Biochemist: The target is large ribosomal subunit protein uL23 from Spirochaetota.

Target sequence: MKLEYHNIIYKPAFNEKSTNLQGQNKYTFYIHQDANKKMVAEAVSNLFNVKVINVNIVNLPRKAKQRDRFHPGFTNFRKKAIVTIAKGQQIKELIVE

Starting antibody Fv, numbered sequentially along each chain: VH: QVQLQESGPGLVKPSETLSLTCAVSGYSIKSEPSWGWIRQPPGKGLEWIGSIYSSGRTLYNPSLKSRVTISVDTSKNQFSLKLSSVTAADTAVYYCAGLDDELDNFYNWGQGTLVTVSS VL: QSVLTQPPSVSAAPGQKVTISCSGSSSDIRYYNVSWYQQLPGTAPKLLIYDDSNRASGIPDRFSGSKSGTSATLGITGLQTGDEADYYCGTYIILLGIVFGGGTKLEIK

Co-folded model of the target and the binder:
């Protein structure tokens, strides 16, 4: 499979749990369903100019997600990656200011 | 029924700070997930300014990020936009909106307010 | 130049159908969650379609969204004069944030 980096990494997760992991140098991304750890590590390293230490991939359920009355519908994301970067580095685009 | 209403000065002088608030009614902003600001220059397309997510995280359009601040006032059930050092290019209709933080779409919009930057 | 490209305008007669395309100039739109917005003259935009193909609450089924090849497509059938509006696609792109297409003006002849 041949994917450009911006087609491997879709977007950061912006929820509280994902934001709290940043204190452990961990960043969470929604990723392409066919992406593996190596592809994610390469993509994050190149997109953000950081050294990736580890990648954990989480498969998400395909079930319809119950939304509140303001956000009815589904999410199409089927995979996340939790990416650990080298101590002393940060992904500046994603840090809380 | 959740409603959003922008308010603020319609005229701002160049180099000053544009300041808008969005009042949220029919729901507590403390328990609501995420919000954003979008603008539209007259006769032109939509431009995302920035968002504030349920985590407290803010994200800004890279072309504006040095000039933008988005904040929440839970005691007034409002969120706000400040855009510093404005020029005539910042003249636009400004919208506040509710944001789906997983899909990054705007499912509920205020009516918009025109802000003119002029001497 | 917009990151998301839409035709500037399309036109059709009442009762007919149209499609409006949205393509990424440097991003493969197939891999993004695309939303569509309708902006009637003098009003705020309204969400029509989210996550490529899901209709927002209250949107009639003559509005549809799909992806084909390297583009996303909004389809509108049974055109009515009240559909005359500007239509925008939107998505999130890593490093850029939320981006909108340039908009497509739908004229009903």
């Amino acid at each position: 499979m041949k994917l450009e980096y911006h087609n491997i990494i879709y977007k950061p997760a912006f929820n509280e749990k994902s934001t709290n992991l940043q204190g452990q140098n961990k960043y969470t991304f929604y990723i392409h369903q066919d992406a593996n750890k190596k592809m994610v590590a390469e993509a994050v390293s190149n997109l953000f100019n950081v050294k990736v230490i580890n990648v954990n991939i989480v498969n998400l359920p395909r079930k319809a997600k119950q939304r509140d009355r303001f956000h009815p519908g589904f999410t199409n994301f089927r995979k996340k990656a939790i990416v650990t970067i080298a101590k002393g580095q940060q992904i500046k685009e994603l840090i809380v200011e | 029924q959740v409603q959003l209403q922008e308010s603020g000065p319609g005229l701002v002088k160049p180099s000053e700070t544009l300041s808008l608030t969005c009042a949220v009614s029919g729901y507590s902003i403390k328990s609501e997930p995420s919000w954003g600001w979008i603008r539209q220059p007259p006769g032109k397309g939509l431009e995302w300014i920035g968002s504030i997510y349920s985590s407290g995280r803010t994200l800004y359009n890279p072309s504006l990020k040095s000039r933008v601040t988005i904040s929440v006032d839970t005691s007034k059930n409002q969120f706000s936009l400040k855009l510093s050092s404005v020029t005539a290019a910042d003249t636009a209709v400004y919208y506040c909106a509710g944001l789906d933080d997983e899909l990054d779409n705007f499912y509920n919009w205020g009516q918009g307010t025109l802000v003119t930057v002029s001497s | 130049q917009s990151v998301l490209t839409q035709p500037p305008s399309v036109s059709a007669a009442p009762g007919q159908k149209v499609t409006i395309s949205c393509s990424g100039s440097s991003s493969d739109i197939r891999y993004y969650n695309v939303s569509w917005y309708q902006q009637l003259p003098g009003t705020a935009p309204k969400l029509l379609i989210y996550d490529d193909s899901n209709r927002a609450s209250g949107i009639p089924d003559r509005f549809s969204g799909s992806k084909s090849g390297t583009s996303a497509t909004l389809g509108i059938t049974g055109l009515q004069t009240g559909d005359e509006a500007d239509y925008y696609c939107g998505t999130y792109i890593i490093l850029l944030g939320i981006v909108f297409g340039g908009g497509t003006k739908l004229e009903i002849k």

Structural biologist: Every structure and every effect on binding here is a computed prediction, not a measurement.

Biochemist: What does heavy-chain S55N do?

Structural biologist: It is predicted to be harmful. S55, in CDR-H2, hydrogen-bonds to the backbone of target F14. The longer asparagine may fit poorly in this arrangement, but the variant has no reliable pose to check that against.

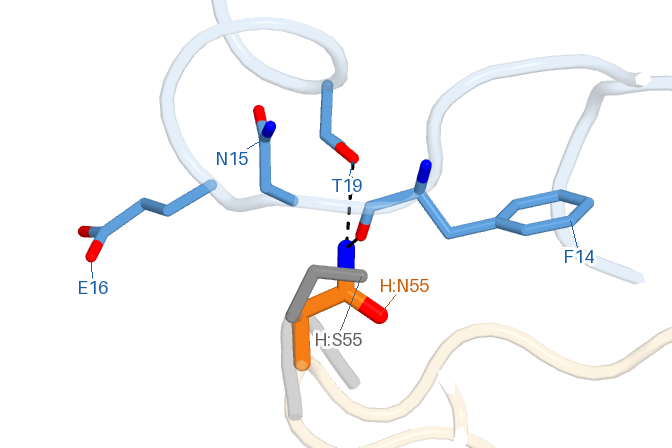
Heavy-chain S55N near target F14, N15, E16 and T19, with the old side chain gray, the new one orange and target residues blue. Dashes in these pictures mark polar contacts in a single prediction; the text goes by what most predictions agree on, which may be fewer bonds.

Biochemist: And light-chain Y50H + L95E?

Structural biologist: A predicted loss. Framework Y50 rests against target P72 and hydrogen-bonds to its backbone, while L95 in CDR-L3 touches target F48. Glutamate is a poor partner for a phenyl ring, but the new pose is uncertain and neither change is tested alone.

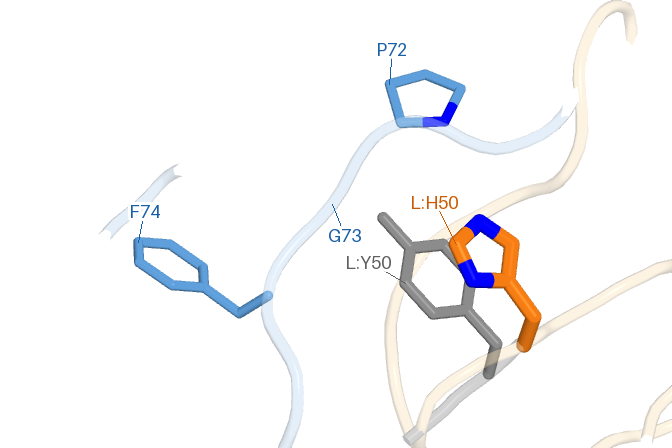
Light-chain Y50H beside target P72, G73 and F74.

Biochemist: What about heavy-chain Y53T + R57W + light-chain I94Y?

Structural biologist: That is predicted to be very harmful. Heavy-chain Y53 and R57 both lie against target F14, and light-chain I94 nestles among target H6, I9, K11, P12 and F48. Tyrosine may be too bulky there, though with no dependable pose I can't divide the blame.

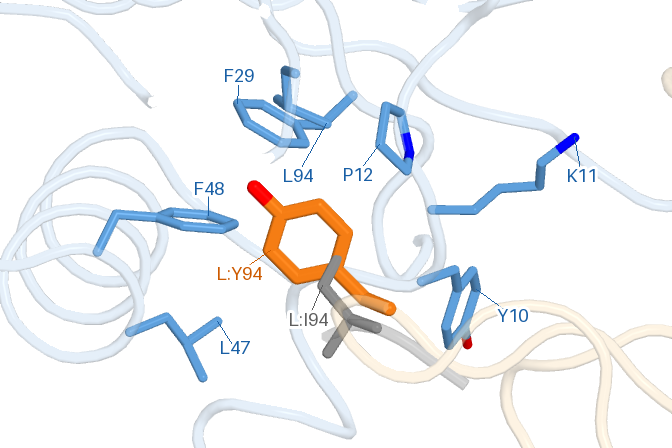
Light-chain I94Y, with the variant overlaid on the earlier design's pose, near target K11, P12, L47 and F48.

Biochemist: How does heavy-chain R57T + light-chain Y32H fare?

Structural biologist: It brings a predicted gain and becomes the reference. Threonine gives up the arginine's hydrogen bonds to the backbone of target E93 and L94 but still touches that leucine. In CDR-L1, H32 trades a bond to the backbone of target H6 for packing against target Y10. Heavy-chain S55 also picks up a hydrogen bond to target T19. The smaller side chains may let the loops settle better, but either change could be responsible.

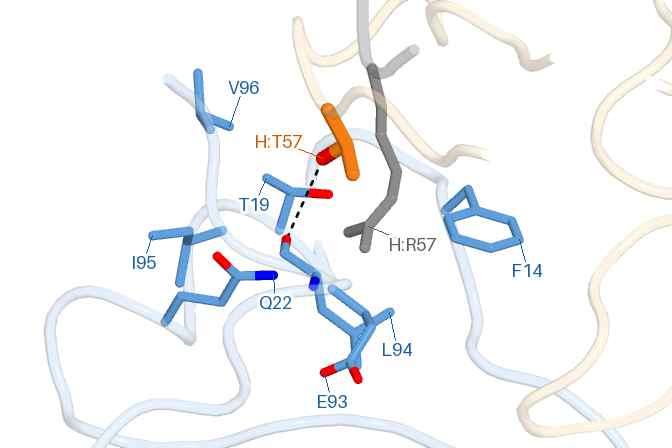
Heavy-chain R57T near target F14, E93 and L94.

Biochemist: Then heavy-chain D101Q, in CDR-H3?

Structural biologist: It is predicted to be helpful, so it joins the reference. Both residues hydrogen-bond to target K11 through their own backbone, so the contacts don't explain the result. Removing a charge from this acidic loop might ease repulsion within it.

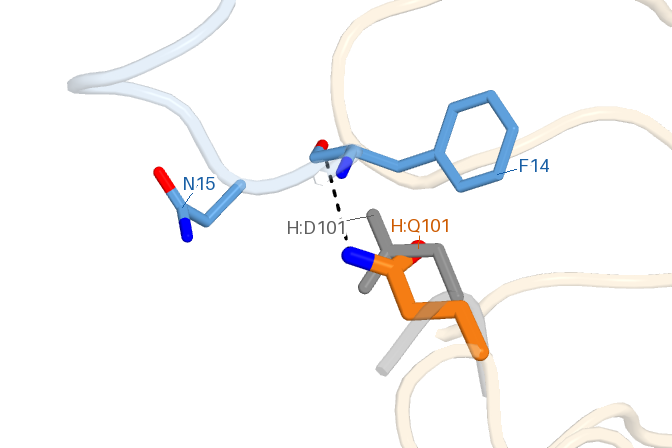
Heavy-chain D101Q beside target F14 and N15.

Biochemist: What happens with heavy-chain Y53F + light-chain I94V?

Structural biologist: The pair is predicted to be harmful. F53 still meets target F14, as the tyrosine does. V94 keeps target H6, L47 and F48 but loses I9, K11, P12 and F29. I suspect valine underfills this largely hydrophobic pocket, although the missing tyrosine hydroxyl could matter too.

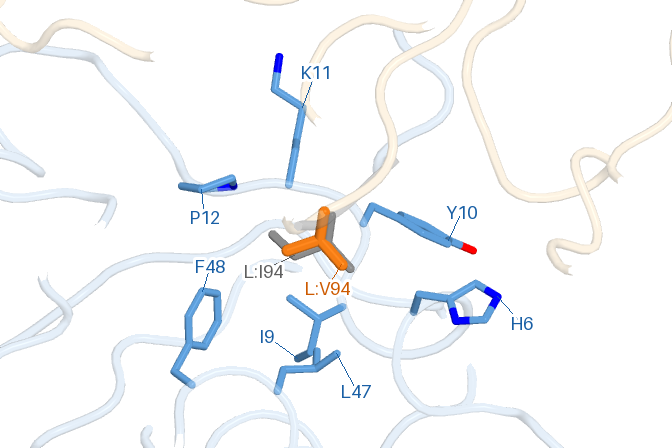
Light-chain I94V among target H6, I9, K11, P12, L47 and F48.

Biochemist: And light-chain R55H + I94Y?

Structural biologist: A large predicted loss. R55, in CDR-L2, has no lasting contact with the target, whereas I94 fills that pocket. No trustworthy pose emerges, but both variants carrying I94Y fall a long way, which suggests the ring doesn't fit.

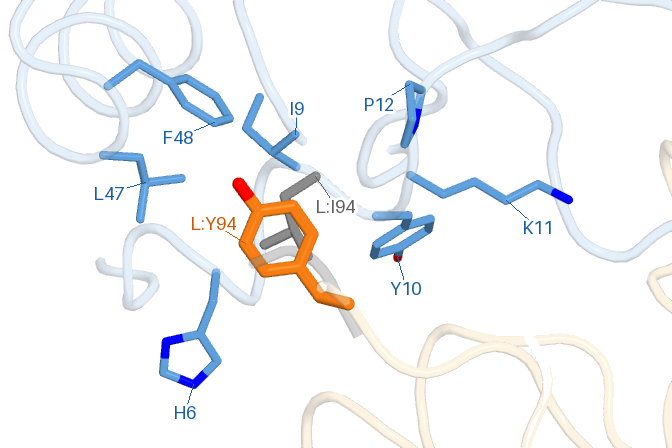
Light-chain I94Y among target H6, I9, K11, P12, L47 and F48.

Biochemist: What does heavy-chain S55N do in the current reference?

Structural biologist: Here it is predicted to be harmless, with no real advantage, so serine stays. S55 now lies against target T19, and asparagine keeps that contact while adding a hydrogen bond. The same change is a predicted loss in the starting design, so its effect seems to depend on how the loop sits.

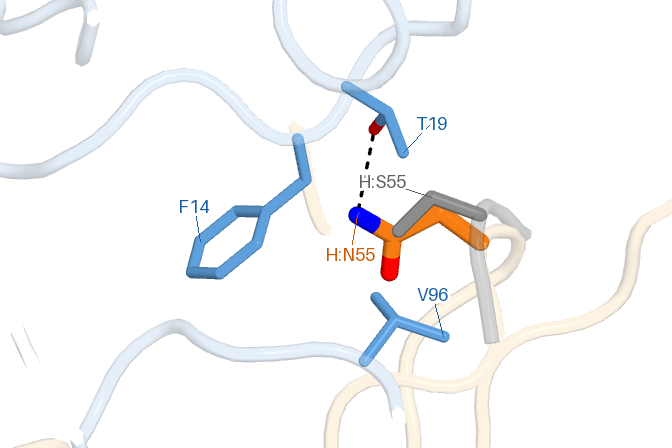
Heavy-chain S55N near target F14, T19 and V96.

Biochemist: How about heavy-chain Y53F + L103I + light-chain R55S?

Structural biologist: Together they give a predicted loss. F53 stays on target F14, and light-chain position 55 remains out of steady contact. In CDR-H3, L103 leans on target T75, while isoleucine only grazes target K11 and F74. That weaker packing may outweigh new hydrogen bonds elsewhere, but Y53F, present in another losing variant, is also a suspect.

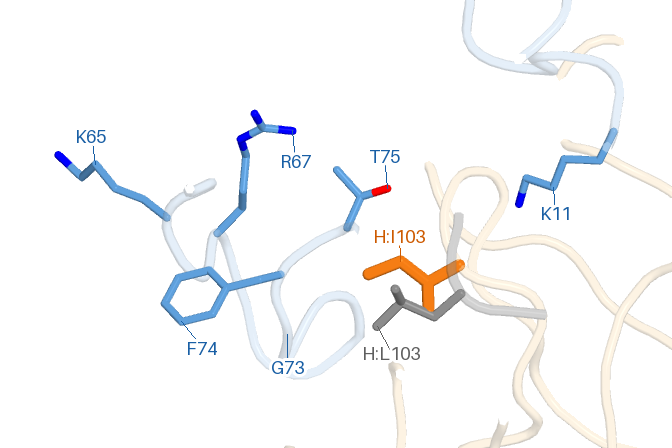
Heavy-chain L103I near target K11, F74 and T75.

Biochemist: Light-chain D52T?

Structural biologist: It is predicted to be harmless, and isn't kept. D52 in CDR-L2 hydrogen-bonds to target N76, and threonine makes no steady contact. That bond appears dispensable, perhaps because water can replace it.

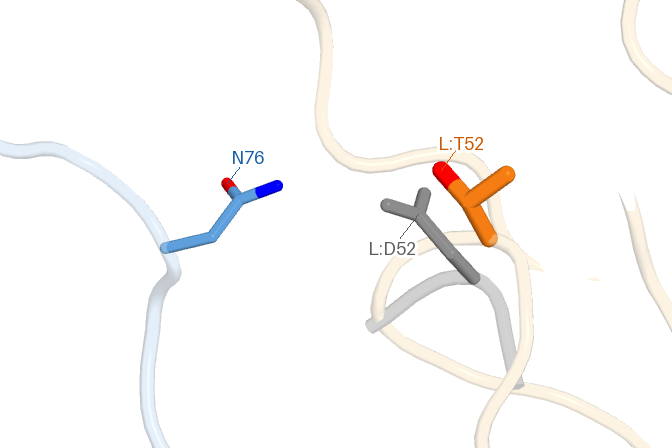
Light-chain D52T beside target N76.

Biochemist: And heavy-chain T57N?

Structural biologist: The prediction is essentially unchanged, so threonine remains. Asparagine preserves the contact with target F14 and adds a hydrogen bond to the backbone of target L94. Packing against target Y10, P12 and T19 slips elsewhere, which may cancel any benefit.

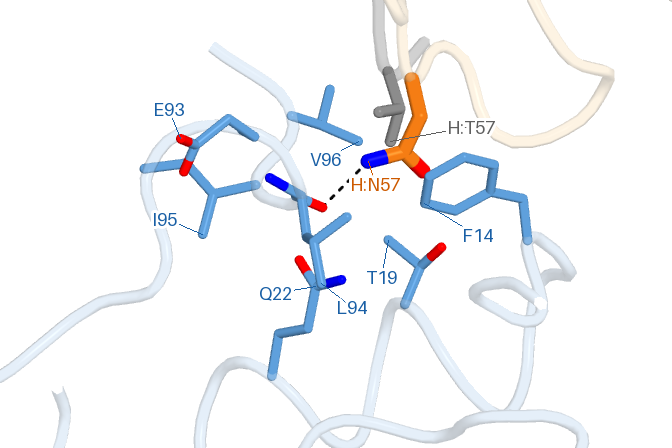
Heavy-chain T57N near target F14, T19 and L94.

Biochemist: What comes of heavy-chain L103T + light-chain Y50V + Y92F?

Structural biologist: This combination is predicted to be helpful, and all of it enters the reference. Heavy-chain position 103 shifts its contact from target T75 to F74. Light-chain Y50 by now only brushes target R67, and valine only brushes target P72. In CDR-L3, F92 retains target K11 and P12 and also reaches F14, while heavy-chain S54 gains a bond to that residue's backbone. A ring without a hydroxyl may suit this nonpolar patch, but no single change can take the credit.

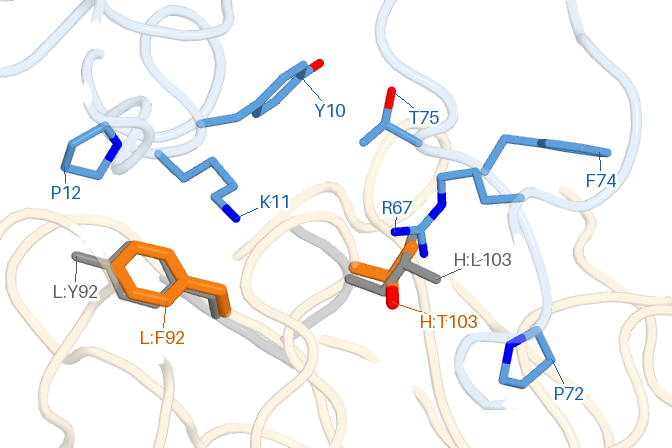
Light-chain Y92F and heavy-chain L103T near target K11, P12, F74 and T75.

Biochemist: What about heavy-chain Q101Y + light-chain Y31L?

Structural biologist: The result is a predicted loss. Y101 keeps the backbone bond to target K11 and adds packing against target F14 and N15. But Y31 in CDR-L1 lies against target Y10 and H32, and leucine holds on to neither. Losing that aromatic contact may be the cost, though the bond from heavy-chain S54 disappears too.

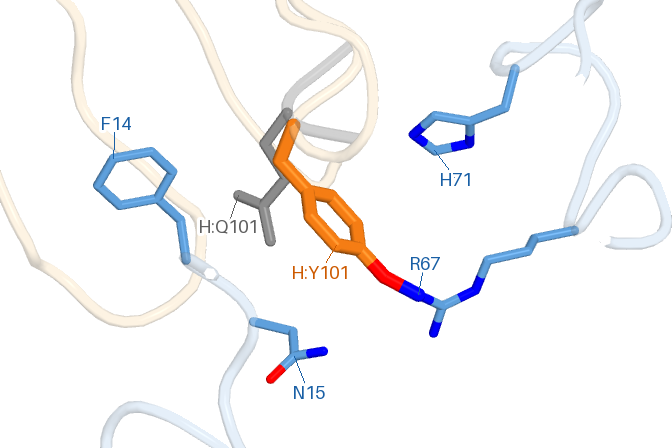
Heavy-chain Q101Y near target F14, N15, R67 and H71.

Biochemist: Heavy-chain E32I, in CDR-H1?

Structural biologist: It comes out neutral in the prediction and is not carried forward. E32 hydrogen-bonds to target H71 but sits near the like charge of target D68. Isoleucine gives up both and touches target F70 instead, so relief from repulsion may be offset by lost contacts.

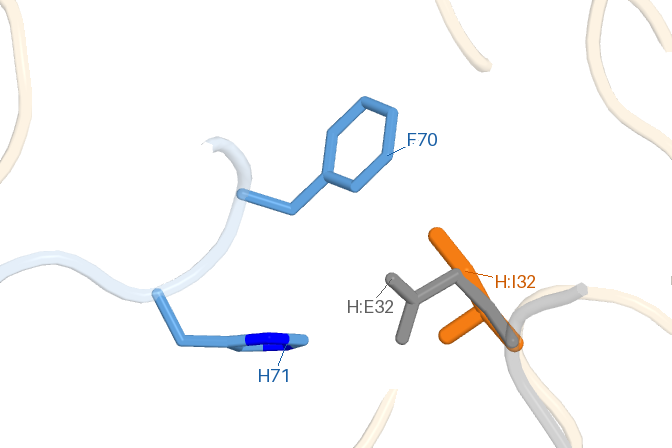
Heavy-chain E32I beside target F70 and H71.

Biochemist: And heavy-chain Y53K + S54W + light-chain F92W?

Structural biologist: They are predicted to be harmful. K53 replaces ring packing on target F14 with a hydrogen bond to its backbone, and W54 loses the serine's bond there without finding a stable partner. Light-chain W92 touches the same residues as phenylalanine. That points to disrupted CDR-H2 packing, though the changes aren't separated.

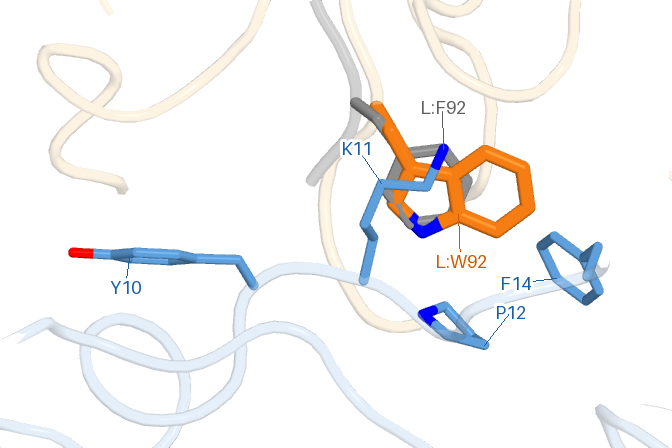
Light-chain F92W near target Y10, K11, P12 and F14.

Biochemist: How does heavy-chain S55Y do?

Structural biologist: There is neither a predicted gain nor a predicted loss, so the reference stands. Tyrosine drops the hydrogen bond to target T19 but spreads over target N15, E16 and T19. There is apparently room for a ring, without a net reward.

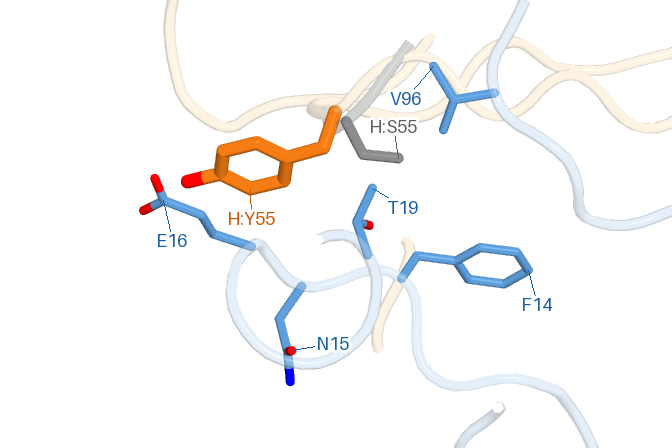
Heavy-chain S55Y near target N15, E16 and T19.

Biochemist: And light-chain I94L?

Structural biologist: It is predicted to be harmful. Leucine keeps target I9 and F48 but loses H6, K11 and P12, along with a backbone-to-backbone hydrogen bond to target Y10. The two side chains are isomers, so the pocket seems to select for shape as well as hydrophobicity.

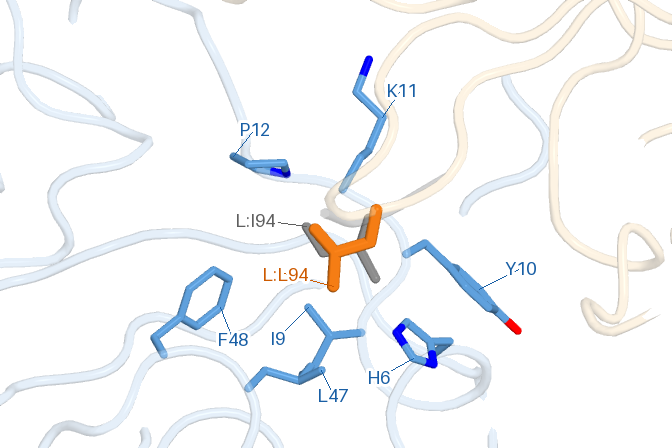
Light-chain I94L among target H6, I9, Y10, K11, P12 and F48.

Biochemist: Which design is best overall?

Structural biologist: The one with heavy-chain R57T + D101Q + L103T + light-chain Y32H + Y50V + Y92F. It shows a large predicted gain over the start, and its interface is modelled with confidence.

Its sequence: VH: QVQLQESGPGLVKPSETLSLTCAVSGYSIKSEPSWGWIRQPPGKGLEWIGSIYSSGTTLYNPSLKSRVTISVDTSKNQFSLKLSSVTAADTAVYYCAGLDQETDNFYNWGQGTLVTVSS VL: QSVLTQPPSVSAAPGQKVTISCSGSSSDIRYHNVSWYQQLPGTAPKLLIVDDSNRASGIPDRFSGSKSGTSATLGITGLQTGDEADYYCGTFIILLGIVFGGGTKLEIK

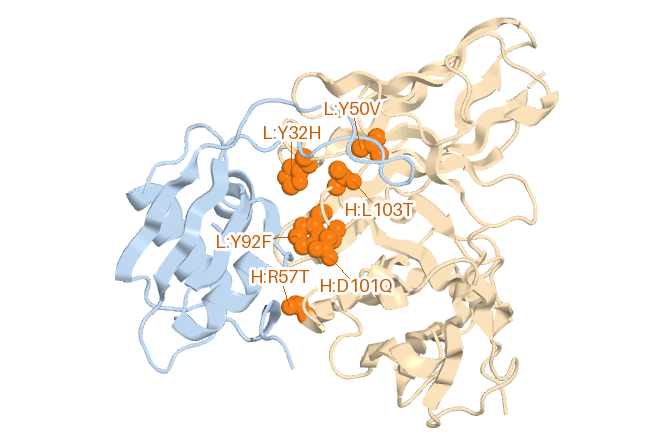
The whole final complex, with the target pale blue, the binder pale orange and side chains that differ from the start as orange spheres.

Biochemist: So what does this target want from a binder?

Structural biologist: The predictions favor isoleucine at light-chain 94, in the pocket formed by target H6, I9, K11, P12 and F48, with nonpolar L95 beside it. They favor aromatic rings at heavy-chain 53 and light-chain 92 against target F14, and at light-chain 31 against target Y10 and H32, though that evidence comes from combined changes.

Around this core, the best design has small polar residues at heavy-chain 54, 57 and 103, and neutral glutamine does better than aspartate at 101. Heavy-chain D100 and D104 form salt bridges with target R67 and K11, but neither is varied. Heavy-chain 32, 55 and 57 and light-chain 52 tolerate the substitutions tried singly once the loops have shifted from their starting arrangement.

Above all, the predictions argue against reshaping light-chain 94, since every variant with valine, leucine or tyrosine there fares worse. More tentatively, they disfavor replacing heavy-chain Y53, putting bulk at heavy-chain 54 or placing an acid next to target F48.